An alanine, with only a methyl group for a side chain, sits at the centre of this site, flanked by more alanines along a helix. The target is a C_GCAxxG_C_C family protein from Akkermansiaceae, possibly just one domain of it, and the binder is a nanobody. The binding labels used here rest on assessing the interfaces of predicted structures, so both structures and outcomes are computed, not measured.

Target sequence: MERIEQALATFRQKPLMYNCAQTVCAAFGREDLVESMASCGGGRAPEGTCGALYGAMQVMPEKSAALLAAFVAANGASTCRELKGCNRVPCQECVRRAASILVELGA

Starting nanobody: EVQLVESGGGQVETGGSLRLSCQASGSISRIVLMAWFRQRPGKEREFVATIIIKNGRTTYGSSVKGRFTISRDNAKSTVYLQMNSLKPEDTAVYYCYALYKRSDSWGQGTQVTVSS

The two are predicted to dock like this:
Amino acid sequence: MERIEQALATFRQKPLMYNCAQTVCAAFGREDLVESMASCGGGRAPEGTCGALYGAMQVMPEKSAALLAAFVAANGASTCRELKGCNRVPCQECVRRAASILVELGA
Amino acid sequence: EVQLVESGGGQVETGGSLRLSCQASGSISRIVLMAWFRQRPGKEREFVATIIIKNGRTTYGSSVKGRFTISRDNAKSTVYLQMNSLKPEDTAVYYCYALYKRSDSWGQGTQVTVSS
């Protein structure tokens, strides 16, 4: 809960300091990953993966399958194009969902 | 703990069909969702399909949508993957996957080979 609210607060900052992937990594104490995630926002993560989901997968790489499965089950897709297009899932909700799944998996 | 056993793999020609089965045993009441993943030659393991146990909602990877159908039989604790209109690029080891609270389980995998 606290880390989810921290992620959302960080993502709401003006001006925006972190993209979705950086936000998730930072909220979970992985400042070491933040620089490497700079190119992973806006659908630029490998295979167009949602940045929030991709960042979560870097936080707990051993649980990537669980993160992906739970995220797709909740949001209907794993790519930014599909999430923003057909499914109409906003970036803040992607951050919230990815952070929530990380907490449930024990991060 | 949940144990998963896949079956139904094999060789089939392009355009053919196969049905994979995955039987779950053990602490199956804790399962939240079941899924299929696959690992194509030289590629990382990728998502194929999921089904949420509580409400039966299904979701598919874009490369298989419209061709593959995930379903389940609660009475037998079995999940199926019906694979139609198979293509050579569907050749992979297919893994059954179960997610339950804070943990998961994988099957051993079943080989599917689609010949051109």
């Amino acid at each position: 809960m606290e880390r989810i609210e921290q992620a959302l607060a960080t993502f709401r900052q003006k001006p925006l300091m972190y993209n979705c992937a950086q936000t998730v990594c930072a909220a979970f104490g992985r400042e070491d990953l933040v620089e490497s995630m700079a190119s992973c926002g806006g659908g630029r993560a490998p295979e167009g993966t949602c940045g929030a989901l991709y960042g979560a997968m870097q936080v707990m790489p051993e649980k990537s399958a669980a993160l992906l499965a739970a995220f797709v089950a909740a949001n209907g897709a794993s790519t930014c194009r599909e999430l923003k297009g057909c499914n109409r899932v906003p970036c803040q909700e992607c951050v919230r969902r990815a952070a929530s799944i990380l907490v449930e998996l024990g991060a | 703990e949940v144990q998963l056993v896949e079956s139904g793999g094999g060789q089939v020609e392009t355009g053919g069909s196969l049905r994979l089965s995955c039987q779950a045993s053990g602490s199956i009441s804790r399962i939240v969702l079941m899924a299929w993943f696959r690992q194509r030659p030289g590629k990382e393991r990728e998502f194929v399909a999921t089904i949420i146990i509580k409400n039966g909602r299904t979701t598919y990877g874009s490369s298989v949508k419209g061709r593959f159908t995930i379903s389940r039989d609660n009475a037998k604790s079995t999940v199926y993957l019906q694979m139609n209109s198979l293509k050579p690029e569907d050749t992979a080891v297919y893994y059954c996957y179960a997610l339950y609270k804070r943990s998961d389980s994988w099957g051993q995998g079943t080989q599917v080979t689609v010949s051109s």

Numbering is sequential along each chain, not by an antibody scheme, and mutations always belong to the nanobody. That central alanine is target A69. At the start, the nanobody's L33 (CDR1) and T50 (CDR2) rest on it, while framework residues F37, F47 and W106 cover target A65, L68 and V72. This design is the first running best.

## Variant 1

T50→D/Y97→D puts two acids against the helix. T50 rests on target A69, and Y97, in CDR3, lies over target A65 and A66 and hydrogen-bonds to the A66 backbone.

The modelled interface deteriorates sharply, and no reliable pose emerges. Burying a carboxylate against methyl groups strips away its water without supplying a partner, so either mutation could be responsible.

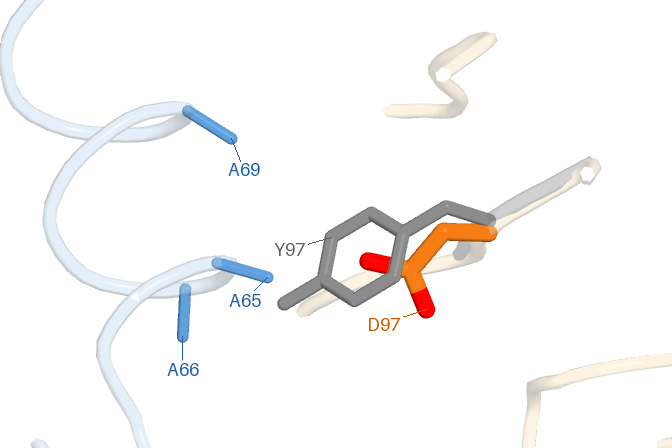
Y97→D, overlaid on the earlier pose near target A65, A66 and A69, with the old side chain gray, the new one orange and target residues blue. Dashes in these pictures mark polar contacts in a single prediction; some don't hold up in repeat predictions, and the text doesn't count them.

## Variant 2

T50→S/Y97→H changes the same contacts with target A69, A65 and A66 more conservatively.

This is a far poorer predicted binder, with no settled placement. Serine lacks threonine's methyl, and histidine is shorter and more polar than tyrosine, so the pair may leave the helix poorly covered.

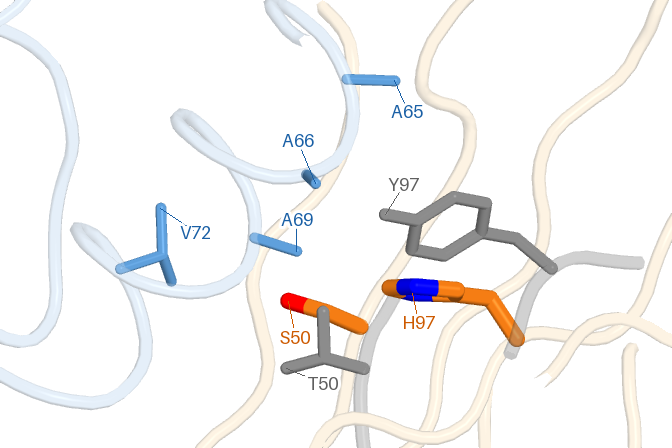
Y97→H and T50→S, with target A65, A66, A69 and V72.

## Variant 3

In T59→Y/S103→Q/D104→W, every side chain grows. T59, in CDR2, sits against target V72 and G76. In CDR3, S103 grazes target K63, and D104 grazes K63 and A66.

The variant is predicted to bind much worse and cannot be placed with confidence. Tyrosine may crowd the end of the helix, and tryptophan removes a negative charge near the target's lysine.

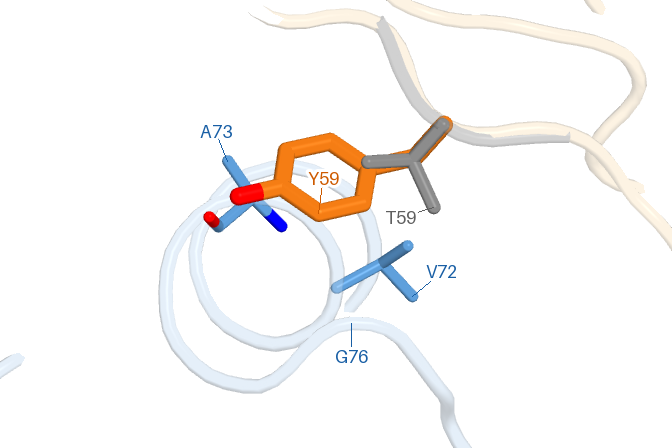
T59→Y, overlaid on the earlier pose beside target V72, A73 and G76.

## Variant 4

K54→R/L99→V alters a CDR2 lysine with no stable target contact and a CDR3 leucine resting on target A66.

The modelled interface improves, making this the running best. V99 still covers A66, and R54 stays out of contact. The gains lie elsewhere: L33 reaches target A70, T50 meets target A73, and D104 forms a salt bridge with target K63. A small shift in seating could explain this, though neither mutation is tested alone.

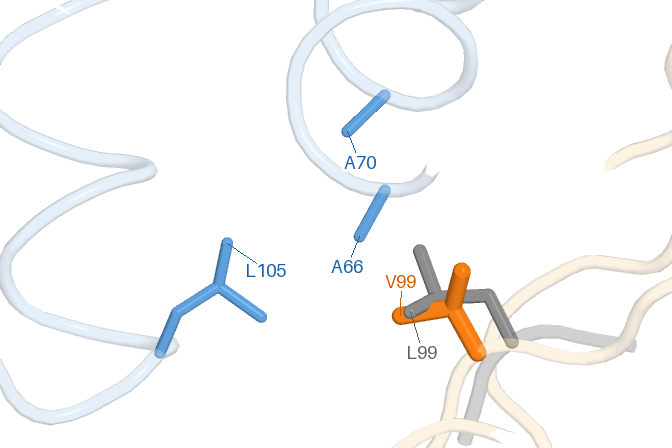
L99→V, with target A66, A70 and L105.

## Variant 5

R57→M/Y97→W replaces a CDR2 arginine that now only brushes target A73 and A74, along with the tyrosine over target A65 and A66.

Predicted binding is far worse, and the pose is uncertain. Tryptophan is aromatic but broader, and lacks the hydroxyl that probably bonds to the A66 backbone. Methionine also gives up a hydrogen-bond donor.

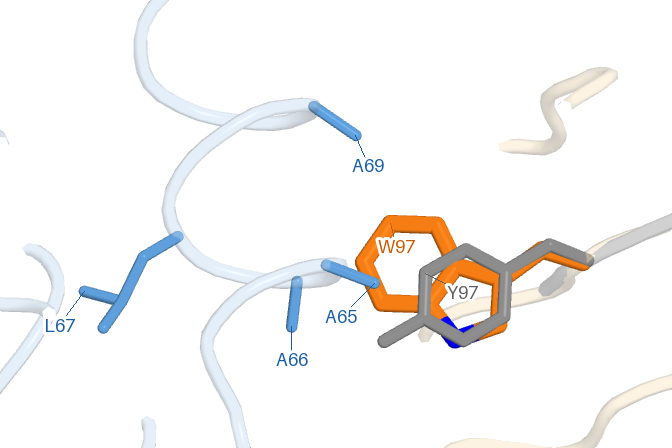
Y97→W, overlaid on the earlier pose near target A65, A66, L67 and A69.

## Variant 6

R57→K/K101→G changes that same arginine beside target A73 and A74, and removes a CDR3 side chain with no lasting target contact.

The result is a better predicted binder and becomes the running best. K57 hydrogen-bonds to the backbone of target A73, and G101 lightly touches target L105. Its neighbour R102 gains a backbone hydrogen bond to target K63 and settles against target L105 and G106. Lysine suits the exposed carbonyls at a helix end, and glycine may let CDR3 bend closer; either could contribute.

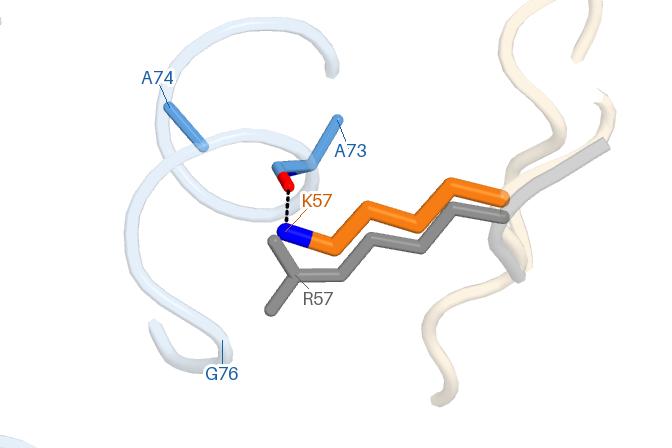
R57→K, with target A73, A74 and G76.

## Variant 7

T50→F/K57→R puts a ring where threonine meets target A73, and swaps the lysine bonded to the A73 backbone for arginine.

The modelled interface deteriorates badly, leaving no dependable pose. Earlier designs dock with R57, so the likelier cause is phenylalanine, which may hold the helix away from the nanobody.

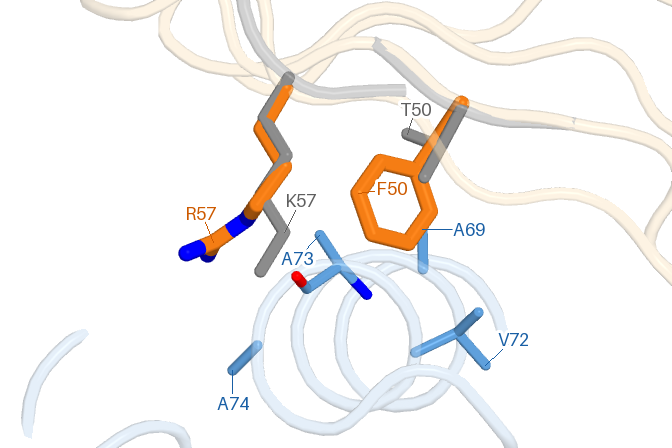
T50→F and K57→R, overlaid on the earlier pose with target A69, V72, A73 and A74.

## Variant 8

Y97→M/R102→Y changes both the tyrosine on target A65 and A66 and the arginine that contacts target K63, L105 and G106.

It is predicted to bind far worse, although a pose is still found. Y102 keeps the backbone bond to K63 and lies against target E104, L105 and G106. F37 gains contact with target A69, and D104 with A66. M97, however, only skims target A65, A66 and A69, and the hydrogen bond to A66 is gone. That loss is the most plausible cause.

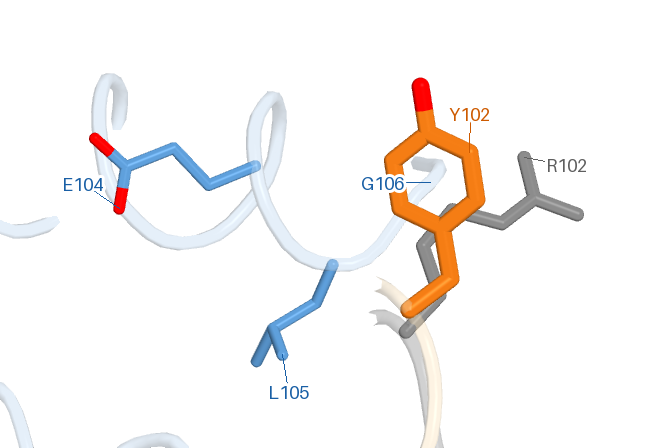
R102→Y, with target E104, L105 and G106.

## Variant 9

Y97→W/R102→N enlarges the ring over target A65 and A66 and shortens the side chain on target L105 and G106.

A much poorer predicted binder results, with no convincing placement. Tryptophan is shared with variant 5, which suggests it fits badly here, but asparagine may also be too short to cover L105.

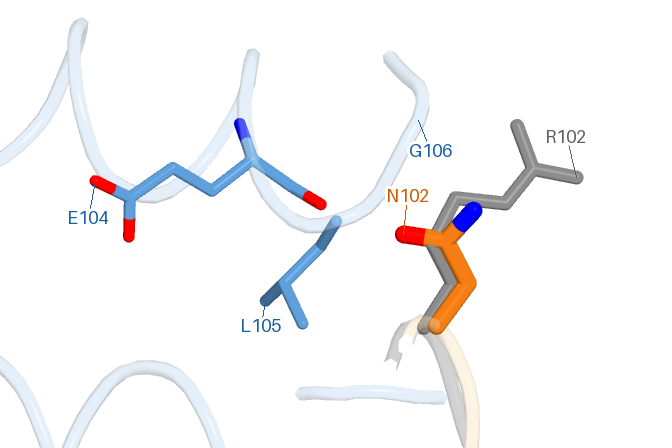
R102→N, overlaid on the earlier pose near target E104, L105 and G106.

## Variant 10

L33→F/T59→R/V99→W adds bulk along the helix. L33 covers target A69 and A70, T59 meets target V72 and G76, and V99 rests on target A66.

The modelled interface deteriorates greatly, and the pose is unresolved. Alanines offer no deep pocket, so crowding is plausible, but it cannot be assigned to one position.

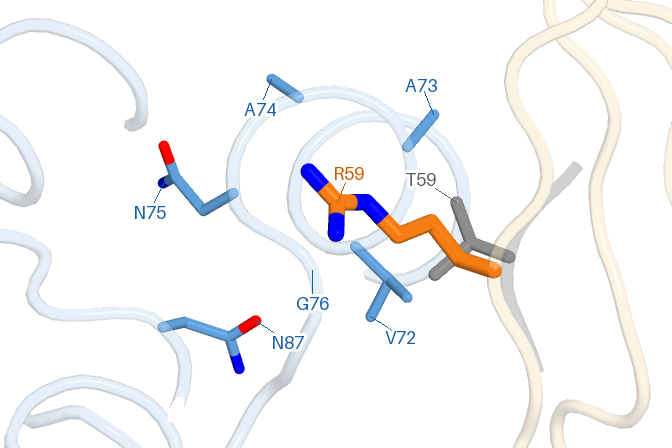
T59→R, with target V72, A73, A74, N75, G76 and N87.

## Variant 11

K57→R/Y97→V/R102→P touches three hydrogen-bonding residues: K57 at target A73, Y97 at target A66 and R102 at target K63.

This variant is predicted to bind much worse and finds no trustworthy pose. Valine has neither tyrosine's reach nor its hydroxyl. Proline has no backbone NH and restricts the loop, so it could disturb the bond to K63.

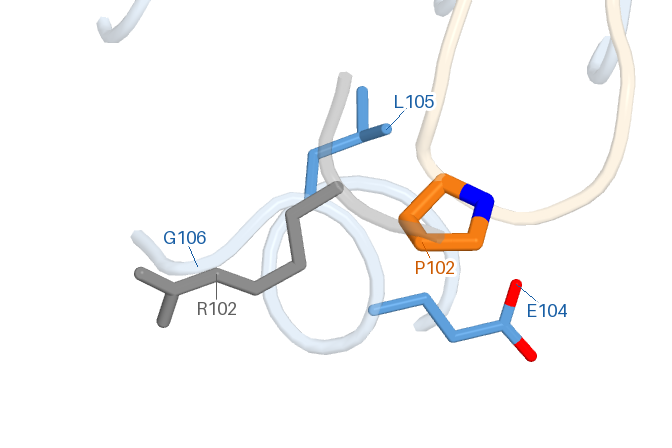
R102→P, with target E104, L105 and G106.

## Variant 12

T50→Y/T59→S enlarges the residue on target A73 and trims the one on target V72 and G76.

Predicted binding falls steeply, with no clear docking position. Serine is a modest change, so the inference, as in variant 7, is that position 50 lacks room for a ring.

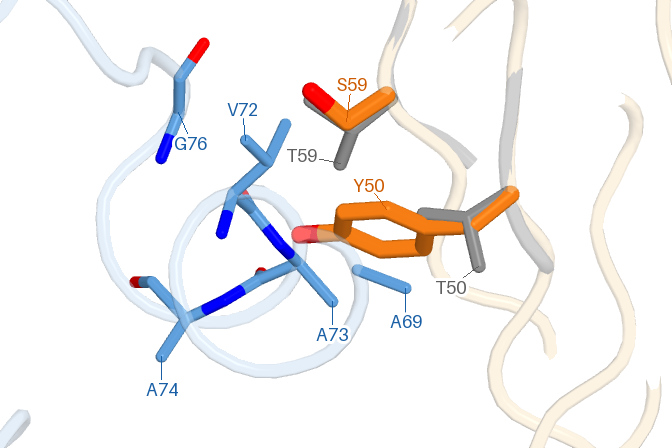
T50→Y and T59→S, overlaid on the earlier pose with target A69, V72, A73, A74 and G76.

## Variant 13

T59→G/V99→L/D104→E removes the side chain on target V72 and G76, restores leucine over target A66, and lengthens the acid paired with target K63.

The variant is predicted to bind better and takes over as the running best. L99 and the nanobody's E104 preserve the A66 contact and the salt bridge, while G59 makes only glancing contact. T50 now spans target A69, V72 and A73, and F47 reaches A69. K57 trades its bond to the A73 backbone for one to target A74. Clearing position 59 may let the helix settle closer, though the three mutations cannot be separated.

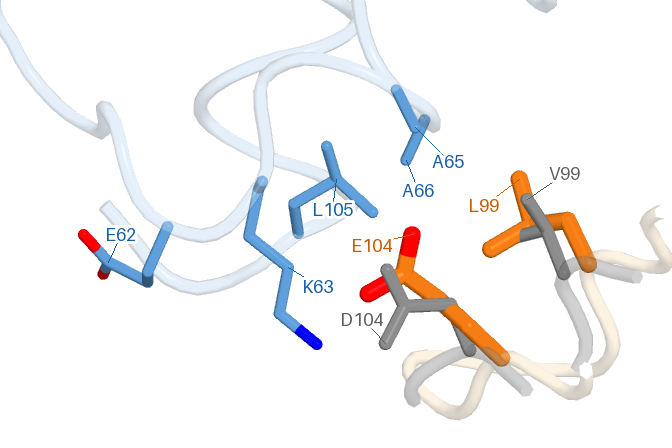
D104→E and V99→L, with target E62, K63, A65, A66 and L105.

## Variant 14

L33→R/G59→R/R102→F alters the leucine on target A69 and A70, the glycine near target V72 and G76, and an arginine that now bonds to target K63 and the backbone of target E104 while covering L105.

It is a far poorer predicted binder, without a credible pose. The new arginines probably bring bulk and unpaired charge to a nonpolar surface, and phenylalanine's side chain cannot donate a hydrogen bond.

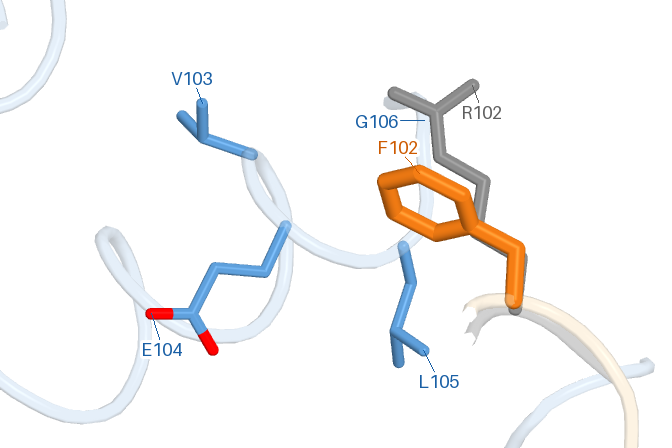
R102→F, overlaid on the earlier pose near target V103, E104, L105 and G106.

## Variant 15

T50→N/K57→H/G59→K remodels CDR2. T50 lies on target A69, V72 and A73, K57 bonds to the target's A74 backbone, and G59 sits near target V72 and G76.

The modelled interface deteriorates severely, and the placement is unreliable. Asparagine loses threonine's methyl, histidine may fall short of A74, and lysine refills the space at 59. Any of these could matter.

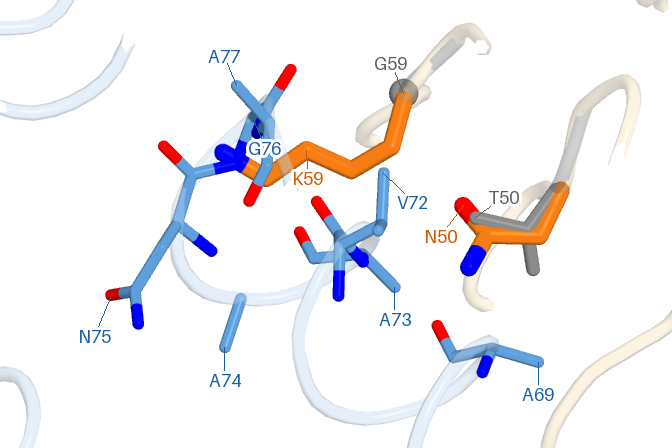
T50→N and G59→K, overlaid on the earlier pose with target A69, V72, A73, A74, N75, G76 and A77.

## Variant 16

L33→V/T50→L/K57→M places aliphatic side chains where L33 covers target A69 and A70, T50 meets target A69, V72 and A73, and K57 bonds to target A74.

Predicted binding is much worse, with no firm pose. Nonpolar character alone is apparently not enough: valine shortens the reach at 33, leucine may overfill 50, and methionine cannot replace lysine's hydrogen bond.

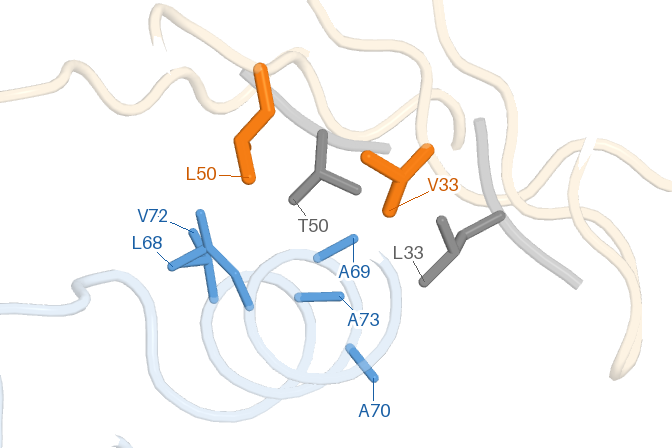
T50→L and L33→V, with target L68, A69, A70, V72 and A73.

## Variant 17

I28→T/L33→Y/I52→T changes a CDR1 isoleucine with no steady contact, the leucine on target A69 and A70, and a CDR2 isoleucine resting on target A73.

The modelled interface improves, and this becomes the running best. T28 remains out of contact. Y33 lies across target A70 and A73, while T52 only brushes A73. T50 gains a hydrogen bond to the backbone of target A69, although F47 loses touch with that residue. In the framework, Y60 bonds backbone to backbone with target G76, and K65 bonds to target N87.

Shrinking residue 52 may make room for the ring at 33. The phenylalanine in variant 10 had no such help, but it also came with two other bulky mutations, so this remains an inference.

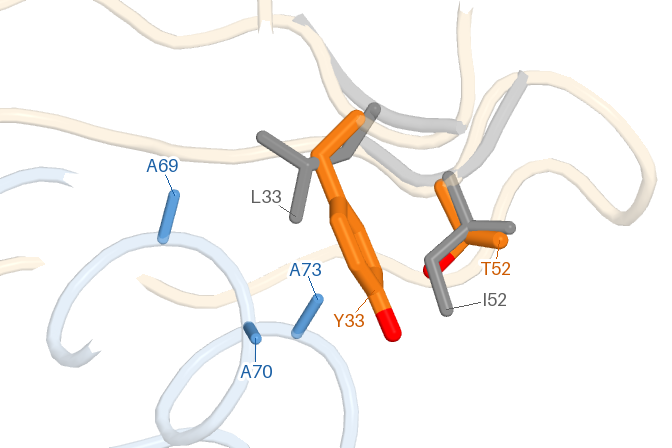
L33→Y and I52→T, with target A69, A70 and A73.

## What the target asks of a binder

Variant 17 is the overall best, a far better predicted binder than the start, with a confidently modelled interface. It carries I28→T/L33→Y/I52→T/K54→R/R57→K/T59→G/K101→G/D104→E.

Final nanobody: EVQLVESGGGQVETGGSLRLSCQASGSTSRIVYMAWFRQRPGKEREFVATITIRNGKTGYGSSVKGRFTISRDNAKSTVYLQMNSLKPEDTAVYYCYALYGRSESWGQGTQVTVSS

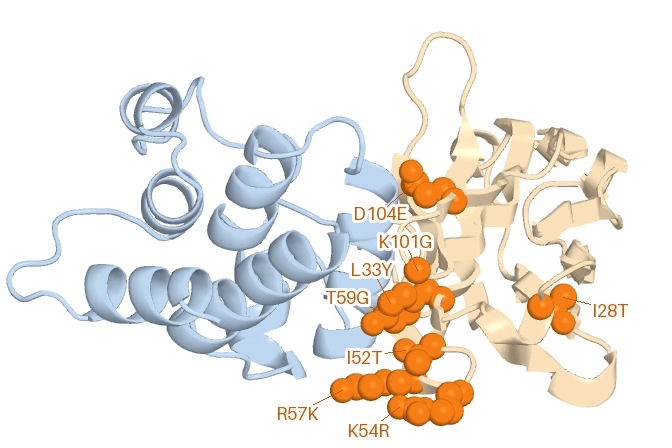
The final complex, with the target pale blue, the nanobody pale orange and side chains that differ from the start as orange spheres.

The predictions favor a close fit over the target's helix from A65 to A73, secured by hydrogen bonds to its backbone. They favor tyrosine at nanobody position 97 and threonine at 50, each combining nonpolar contact with such a bond. Every variant replacing either is predicted to bind far worse, though always alongside other mutations. Around them, F37, F47 and W106 cover target A65, L68 and V72, leucine or valine at 99 covers A66, and tyrosine at 33, paired with threonine at 52, covers A70 and A73.

At the edges, the predictions favor lysine at 57 for the backbone at the helix end, glycine at 59 and 101, arginine at 102 against the target's C-terminal residues, and an acid at 104 for target K63. The nanobody's K65 also forms a salt bridge with target E82, while its E46 sits near the like-charged target E47, a possible repulsion that no variant tests.

They disfavor large side chains at 50 and 59, charges placed against the alanines, and substitutes for Y97 that lack its shape and hydroxyl, even aromatic ones.